# Substitutions at the interface of a minibinder and TsaE

The target was the tRNA threonylcarbamoyladenosine biosynthesis protein TsaE from Leptospira.

Target sequence: MHKSYIDIGLDDLQIPASDLAESTALAWKRGKYPIVLLSGNMGSGKTTLVSRFVQELYKELSSHKNGPKLWVNSPTYTLMNEYPLPEVQSEAGEKLSIFHFDLYRLSGEAETEDLGFEEYWGRRGICIVEWWDRAPKAFSNMRCSASVSIYENGAEESRNLNVEWFGSDWMSYDSELASILNRAKKEIG

Starting minibinder sequence: MRFRRARIEVEPVTRNGHPLAVIRVYYRDEGRGHTVTTVVFAPPEIVEAVLEQIERELEEFFR

A model of the two together, with the target as the first chain:
């Protein structure tokens, strides 16, 4: 399943963030370990999208009617940021953490293995990986992933996004995922 | 920004034989009305630079 978002300004990043949050929440609630893989040039809006996605995800997963304001820091200097949300649980009672990685500084798969990062991906919580293509083999067998490509569209202060949901776990939710994405068709495209 | 609105703790740890710094940032979430945590894992040699970045980001966040 895939969706393209055309001519998206910073204020409109909410649209793809909401689609990502709803689909990710569906998978997490059902005991899966979704992973969001982001690619795009420096300054393309990856971290801004992550901030909007984390906010929407919390709203989807919590009973709190007004969305919380969560600080999502840039991982550019860091290796991993964890956002513990222990009041949020899966149907099986697993407490949520969101793990946010940036692989820009890493030399490849060997360094991700040395740091123990592969123990998270597809196995714990909800993972978000910026610059995942620095270690692409680590993600080749993910069961429940959303790949987000952000790229220039020729207009200033604007971008296009392409999101692809892939992995065998999504096949169990084909109708629900389609419903989520069709509902979002009234958003700017 | 308001250092009183956030508390920061730094702890050295080892992961798979590699030294890391764990930086815990505790702050209040307006929507929840209680303390929220963000945990940052960074190489120990850059901790000072990471703390400066966190302070700048928190100033923006609380503006």
């Amino acid at each position: 399943m895939h969706k393209s978002y055309i001519d998206i300004g910073l204020d409109d990043l909410q649209i793809p963030a909401s689609d990502l949050a709803e689909s990710t929440a569906l998978a997490w609630k059902r005991g899966k370990y979704p992973i969001v893989l982001l690619s795009g040039n420096m300054g393309s809006g990856k971290t801004t999208l992550v901030s909007r996605f984390v906010q929407e995800l919390y709203k989807e997963l919590s009973s709190h009617k007004n969305g919380p304001k969560l600080w999502v820091n840039s991982p550019t200097y860091t290796l991993m940021n964890e956002y513990p949300l222990p009041e949020v649980q899966s149907e099986a009672g697993e407490k949520l953490s969101i793990f946010h990685f940036d692989l820009y500084r890493l030399s490849g798969e060997a360094e991700t293995e040395d740091l123990g990062f592969e123990e998270y991906w597809g196995r714990r919580g909800i993972c978000i990986v910026e610059w995942w293509d620095r270690a692409p083999k680590a993600f080749s067998n993910m069961r429940c992933s959303a790949s987000v490509s952000i790229y220039e569209n020729g207009a200033e202060e604007s971008r296009n996004l392409n999101v692809e949901w892939f992995g065998s776990d999504w096949m169990s939710y084909d109708s629900e995922l389609a419903s989520i994405l069709n509902r979002a068709k009234k958003e700017i495209g | 920004m308001r250092f009183r609105r956030a508390r920061i703790e730094v702890e050295p740890v080892t992961r798979n034989g590699h030294p890391l710094a764990v930086i815990r940032v505790y702050y209040r979430d307006e929507g929840r009305g209680h303390t929220v945590t963000t945990v940052v894992f960074a190489p120990p040699e850059i901790v000072e630079a990471v703390l400066e970045q966190i302070e700048r980001e928190l100033e923006e966040f609380f503006r």

All structures and binding effects described here were predicted by computation, and none was measured.

## The loops and their adjoining strands

The first trial changed binder Gly31 to Asn, at a loop position with no consistent contact with the target. The variant underperformed the starting design in silico, so the latter remained the baseline. Asn31 formed a hydrogen bond to the backbone of target Gly67 and rested against Lys69. Elsewhere, binder Arg15 exchanged its hydrogen bond to the backbone of target Leu115 for a packing contact, and binder Glu57 lost touch with target Asn73. These distant changes may have outweighed the local gain.

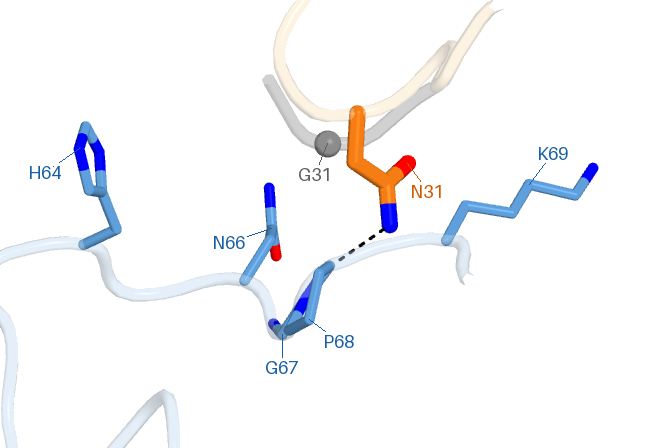
Binder Gly31 to Asn near target Gly67, Pro68 and Lys69, with the old residue in gray, the new side chain in orange and target residues in blue. Only one of the repeated predictions is pictured each time, with dashes for its possible hydrogen bonds; the text goes by what most predictions agree on, which may be fewer bonds.

The second trial combined Asp29 to Glu with Gly31 to Ser. Of the original binder residues, only Asp29 touched the target, at Pro68. The pair was predicted to be neutral and was not kept. Glu29 reached target Lys69 as well as Pro68, Ser31 found no lasting partner, and binder Glu57 again lost target Asn73. Glycine was apparently not essential at position 31, but extra contact in this region brought no evident advantage.

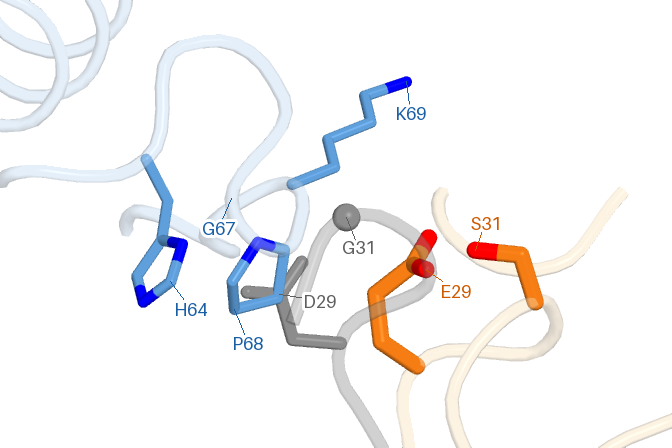
Binder Asp29 to Glu and Gly31 to Ser beside target His64, Gly67, Pro68 and Lys69.

In the third trial, binder Asn16 to Glu was paired with Arg32 to Lys. Asn16 had hydrogen-bonded to the backbone of target Asp114, while Arg32 only grazed target His64 and Pro68. Predicted binding was essentially unchanged, and the baseline stood. Glu16 gave up the hydrogen bond and sat near the like charge of target Glu119, whereas binder Lys32 and Thr38 gained bonds to the target backbone at Asn66 and Trp71, respectively. The losses and gains may have cancelled.

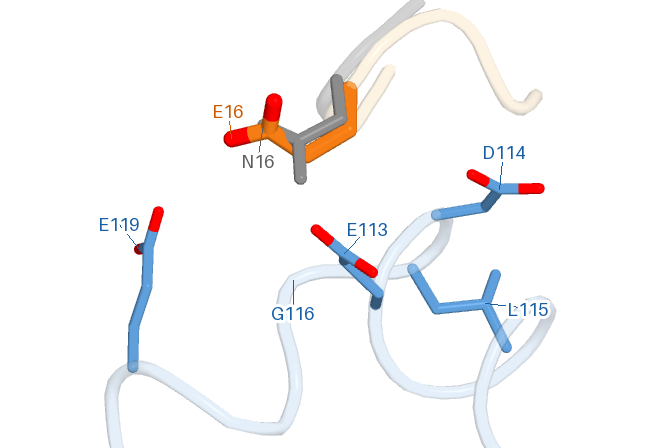
Binder Asn16 to Glu near target Asp114, Leu115 and Glu119.

The fourth trial changed binder Arg15 to Ala and Tyr27 to Gln. Arg15 had formed a salt bridge with target Glu119 and hydrogen bonds to Tyr120 and the backbone of Leu115 and Gly116. Tyr27 had lain against target Trp71 and bonded to its backbone. The predicted effect was strongly negative, and both substitutions were discarded. The binder could no longer be placed reliably on the target, so no new contacts could be assigned. Removing a polar network and an aromatic contact together probably left too little to hold it, although their shares could not be separated.

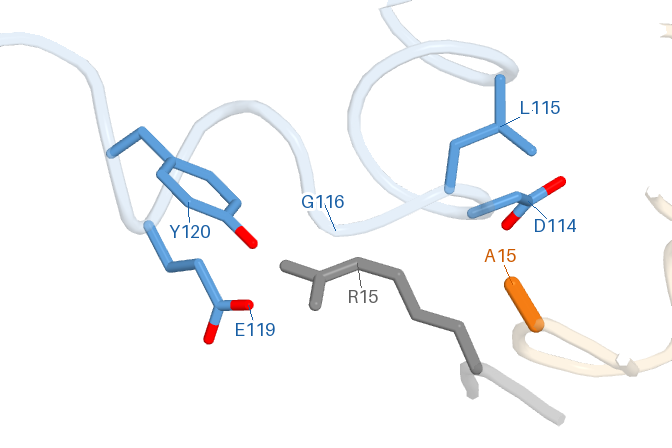
Binder Arg15 to Ala with target Leu115, Gly116, Glu119 and Tyr120.

## Where the two sheets met

The fifth trial changed Thr38 to Ile in the binder's third strand, where threonine had touched target Trp71 and Tyr83. This variant was predicted to bind more tightly and became the baseline. The binder shifted, with Ile38 lying against target Trp71, Asn73 and Thr78. Binder Arg15, Asn16 and His18 gained packing against target Leu115, Asp114 and Glu111, respectively, while Arg15 left target Tyr120 and binder Val39 lost its backbone bond to target Glu82. Isoleucine keeps the strand-favoring branch of threonine but is larger and nonpolar, and it probably filled this site better.

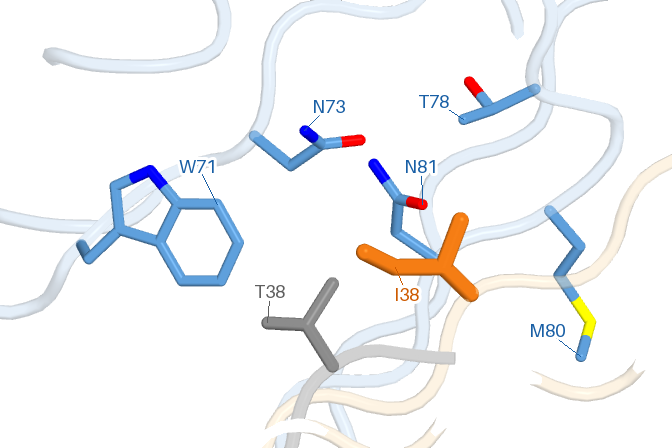
Binder Thr38 to Ile among target Trp71, Asn73 and Thr78, with the old binder superimposed on the new pose.

The sixth trial introduced Val36 to Glu and Phe41 to Tyr in the same strand. Val36 had contacted target Trp71 and Tyr83, and Phe41 had contacted target Leu79 and Leu106. The combination was predicted to be deleterious and was dropped. In a shifted pose, Glu36 lay against target Pro68 and Leu70, while Tyr41 paired with the backbone of target Leu79 and Met80 and hydrogen-bonded to Glu82. The packing recently gained by binder residues 15, 16 and 18 disappeared. The new polar bonds seemingly did not repay the loss of hydrophobic contacts, though either substitution could have been responsible.

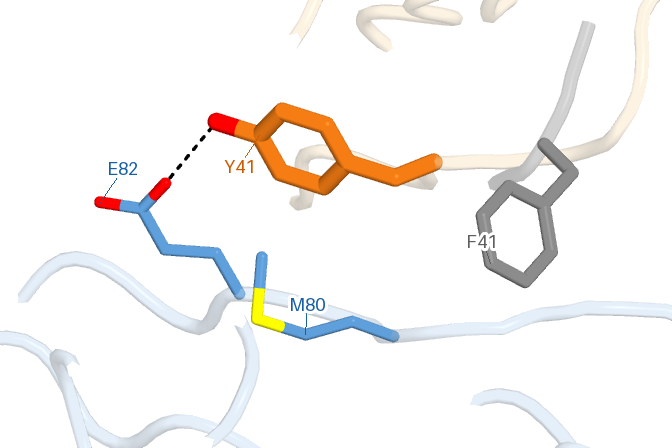
Binder Phe41 to Tyr beside target Met80 and Glu82, with the old binder overlaid on the new pose.

## The helix and its surroundings

The seventh trial changed Gln53 to Glu in the binder's helix, where glutamine had made only glancing contact with target Ser74, Pro75 and Thr76. The predicted effect was neutral, and Gln53 was retained. Glu53 settled against target Pro75 and bonded to the backbone of Thr76, while binder Ile38 lost contact with target Trp71. The new bond may have done little more than offset the cost of drawing a carboxylate away from water.

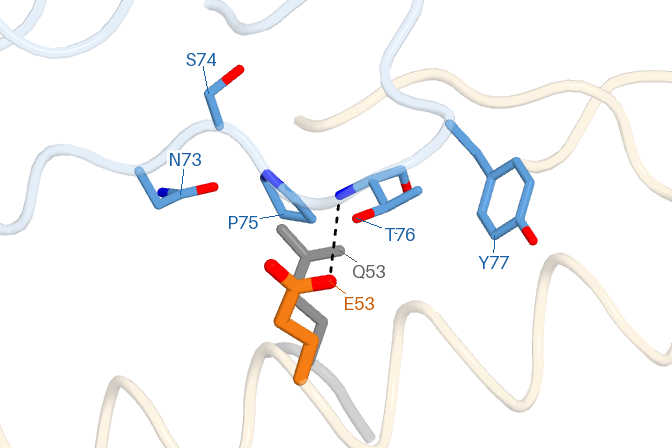
Binder Gln53 to Glu facing target Ser74, Pro75 and Thr76.

The eighth trial joined binder Arg32 to Asn with Leu58 to Trp. In the baseline, Arg32 hydrogen-bonded to target His64 and leaned on Pro68, and the helical Leu58 met target Trp71. The variant was predicted to bind much more weakly and was rejected. The binder moved, leaving Asn32 only brushing target residues 66 to 68 and Trp58 scarcely reaching target Trp71. Binder His18 lost its packing with target Glu111 and its bond to Asp114, and binder Leu20 parted from target Leu115. Tryptophan may have been too bulky for the space leucine occupied, but the shorter side chain at position 32 could also have contributed.

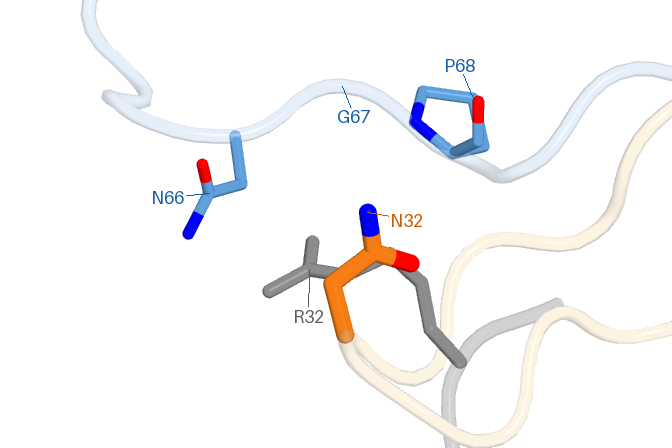
Binder Arg32 to Asn near target Asn66, Gly67 and Pro68, with the old binder superimposed on the new pose.

The ninth trial changed binder Leu20 to Phe and Glu57 to Asp. Leu20 had touched target Leu115, while Glu57 had lain against target Trp71, hydrogen-bonding to it and to the backbone of Ser74. This pair underperformed in silico and was set aside. Phe20 still met Leu115, and Asp57 kept its packing and the Ser74 bond, but the hydrogen bond to Trp71 was gone. Binder Arg32 also slipped off target Pro68. Aspartate, shorter by a methylene group, plausibly could not span both partners, although a cost from Phe20 was not excluded.

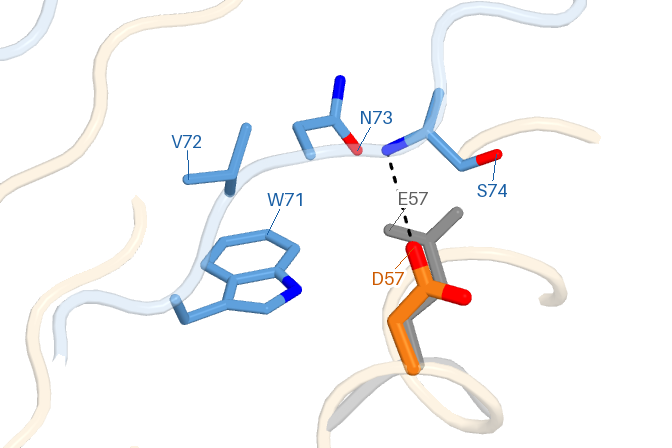
Binder Glu57 to Asp beside target Trp71, Asn73 and Ser74.

## Along the third strand

In the tenth trial, binder Ile38 to Val accompanied Val39 to Tyr. Ile38 had touched target Trp71, Asn73 and Thr78, and Val39 had paired with the backbone of target Leu79 and Met80 while resting on Met80. The predicted effect was negative, leaving the baseline unchanged. Tyr39 preserved the contacts of valine, but Val38 reached only target Thr78 and Asn81. Binder His18 lost target Glu111, and binder Phe61 gained a backbone hydrogen bond to target Lys69. Valine may have underfilled the site at position 38, while the tyrosine ring found no new partner.

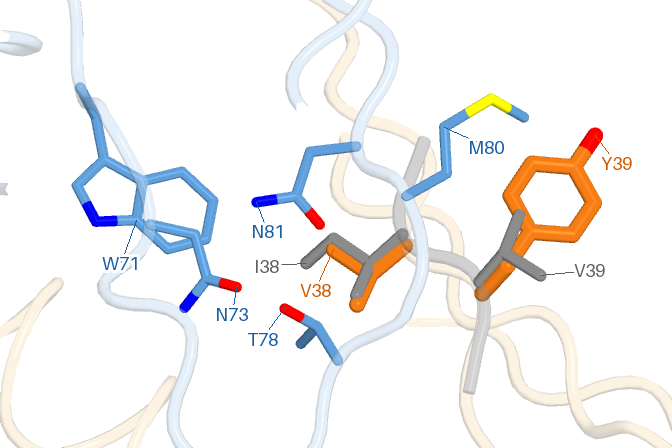
Binder Ile38 to Val and Val39 to Tyr with target Trp71, Asn73, Thr78, Met80 and Asn81.

The eleventh trial changed binder Arg32 to Ser and Gln53 to Thr. Arg32 had engaged target His64 and Pro68, whereas Gln53 had merely skimmed target residues 74 to 76. The variant was predicted to bind more weakly and was not adopted. Ser32 kept the Pro68 contact without the His64 bond, and Thr53 had no persistent partner. As the pose changed, binder His18 lost interactions with target Glu111 and Asp114, and binder Val36 left target Trp71. The lost reach of arginine and the poor helix propensity of threonine were both plausible causes.

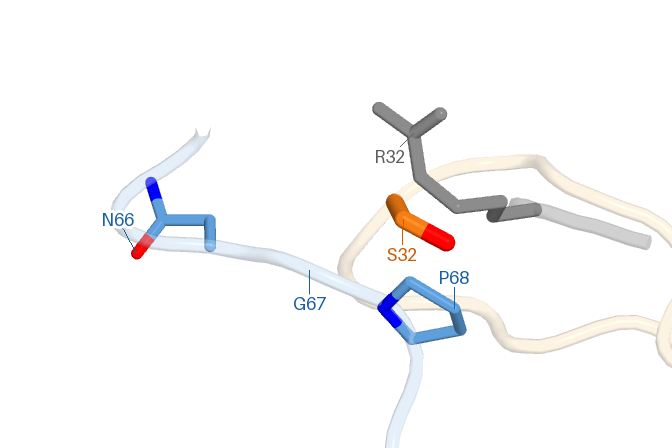
Binder Arg32 to Ser near target Asn66, Gly67 and Pro68, with the old binder overlaid on the new pose.

The twelfth trial changed binder His34 to Glu, replacing a ring that had rested on target Leu70. This substitution was predicted to be strongly deleterious, and histidine stayed. Glu34 lost the Leu70 contact and lay near target Glu87. The binder shifted and, despite some new contacts, again lost the interactions of its His18 with target Glu111 and Asp114 and of its Val36 with target Trp71. Charge repulsion combined with lost packing was the likely explanation.

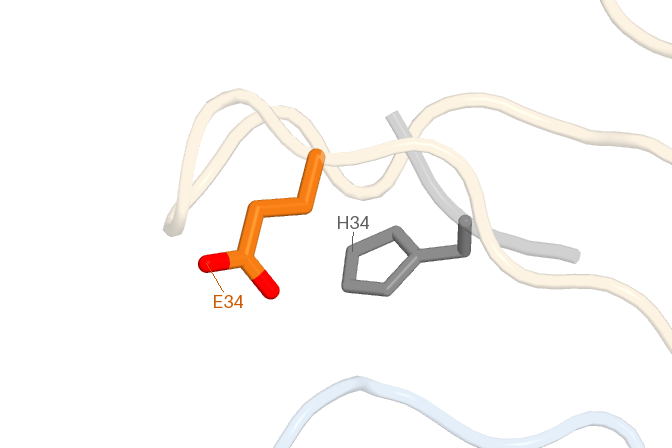
Binder His34 to Glu, with the old binder superimposed on the new pose and no target residue near enough to be drawn.

The thirteenth trial changed binder Ile38 to Leu at the site formed by target Trp71, Asn73 and Thr78. The substitution was predicted to be neutral, so isoleucine remained. Leu38 kept Asn73 and Thr78 and exchanged Trp71 for target Asn81. This suggested that sufficient nonpolar bulk mattered more here than the position of the branch or direct contact with Trp71.

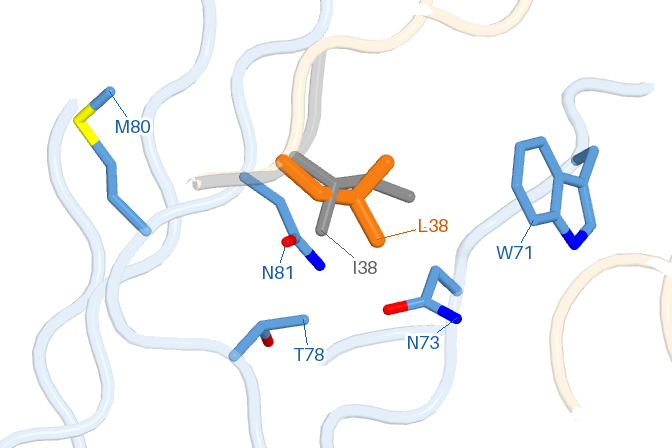
Binder Ile38 to Leu among target Trp71, Asn73, Thr78 and Asn81.

The fourteenth trial changed binder Thr37 to Ser, at a residue whose backbone had paired with that of target Glu82. The variant underperformed by a wide margin in silico and was discarded. Ser37 lost the pairing and made only faint contact with target Pro84. In the altered pose, binder Val36 left target Trp71 and Tyr83, and binder His18 lost its bond to target Asp114. Serine keeps the hydroxyl of threonine but lacks its beta branch, which may have held the strand in shape for pairing.

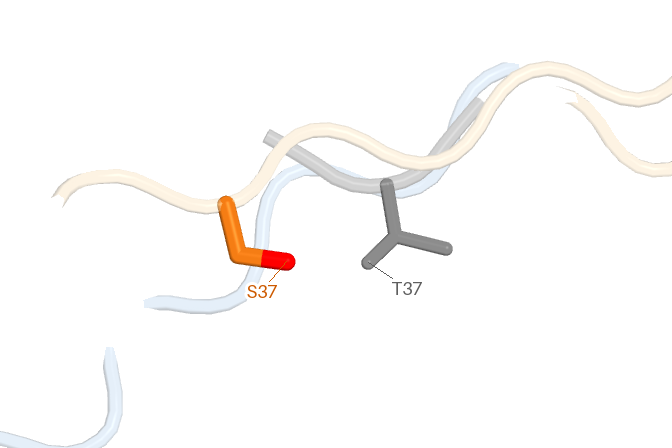
Binder Thr37 to Ser, with the old binder overlaid on the new pose and no target residue within drawing distance.

The fifteenth trial combined binder Thr37 to Val with Val39 to Ile. Thr37 had paired with target Glu82, and Val39 with target Leu79 and Met80, also leaning on Met80. The variant outperformed the baseline in silico, and both substitutions were carried forward. The new residues kept the same partners, and binder Ile38 lost target Trp71, so the contacts did not explain the gain. Valine may have supported the strand through its beta branch, and isoleucine may have covered Met80 more fully, but neither was tested alone.

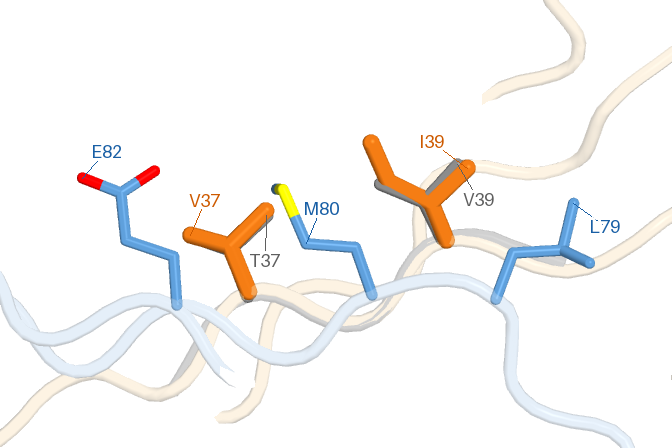
Binder Thr37 to Val and Val39 to Ile alongside target Leu79, Met80 and Glu82.

## The interface as a whole

The best design overall carried Thr37 to Val, Thr38 to Ile and Val39 to Ile. It far outperformed the starting design in silico, and its interface was predicted with confidence.

Final minibinder sequence: MRFRRARIEVEPVTRNGHPLAVIRVYYRDEGRGHTVVIIVFAPPEIVEAVLEQIERELEEFFR

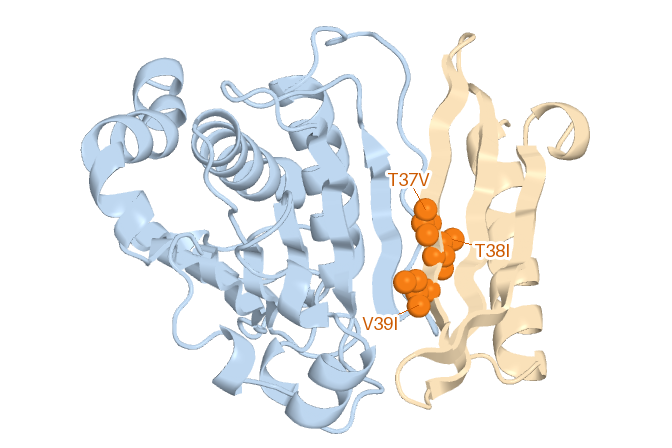
The final complex, with the target in pale blue, the binder in pale orange and side chains that differ from the start as orange spheres.

The predictions favored a binder whose third strand paired with the backbone of target Leu79, Met80 and Glu82. That strand did best with a beta-branched residue at position 37, a large aliphatic residue such as Ile or Leu at 38, and a branched aliphatic residue at 39, flanked by hydrophobic Val36 and Phe41. Target Trp71 was surrounded by binder Val25, Tyr27, Val36, Ile54, Leu58 and Phe61, with Glu57 long enough to hydrogen-bond to both Trp71 and target Ser74. Binder Ile46, Ala49 and Val50 covered target Tyr77, although these positions were never varied.

At one edge, the favored pose placed binder Arg15, Asn16, His18 and Leu20 against the target patch of Glu111, Asp114 and Leu115, and lost His18 contacts repeatedly accompanied weaker predicted binding. At the other, it placed binder His34 on target Leu70 and a long basic residue at binder position 32 near target His64 and Pro68.

The predictions argued most directly against Glu at binder position 34 and Ser at 37, and less strongly against Asn at 31. With the uncertainty of paired substitutions, they also disfavored removing Arg15 and Tyr27, shortening residues 32, 38 or 57, placing a charge at 36, and enlarging Leu58. Overall, they favored a well-paired, nonpolar third strand over additional hydrogen bonds at the rim.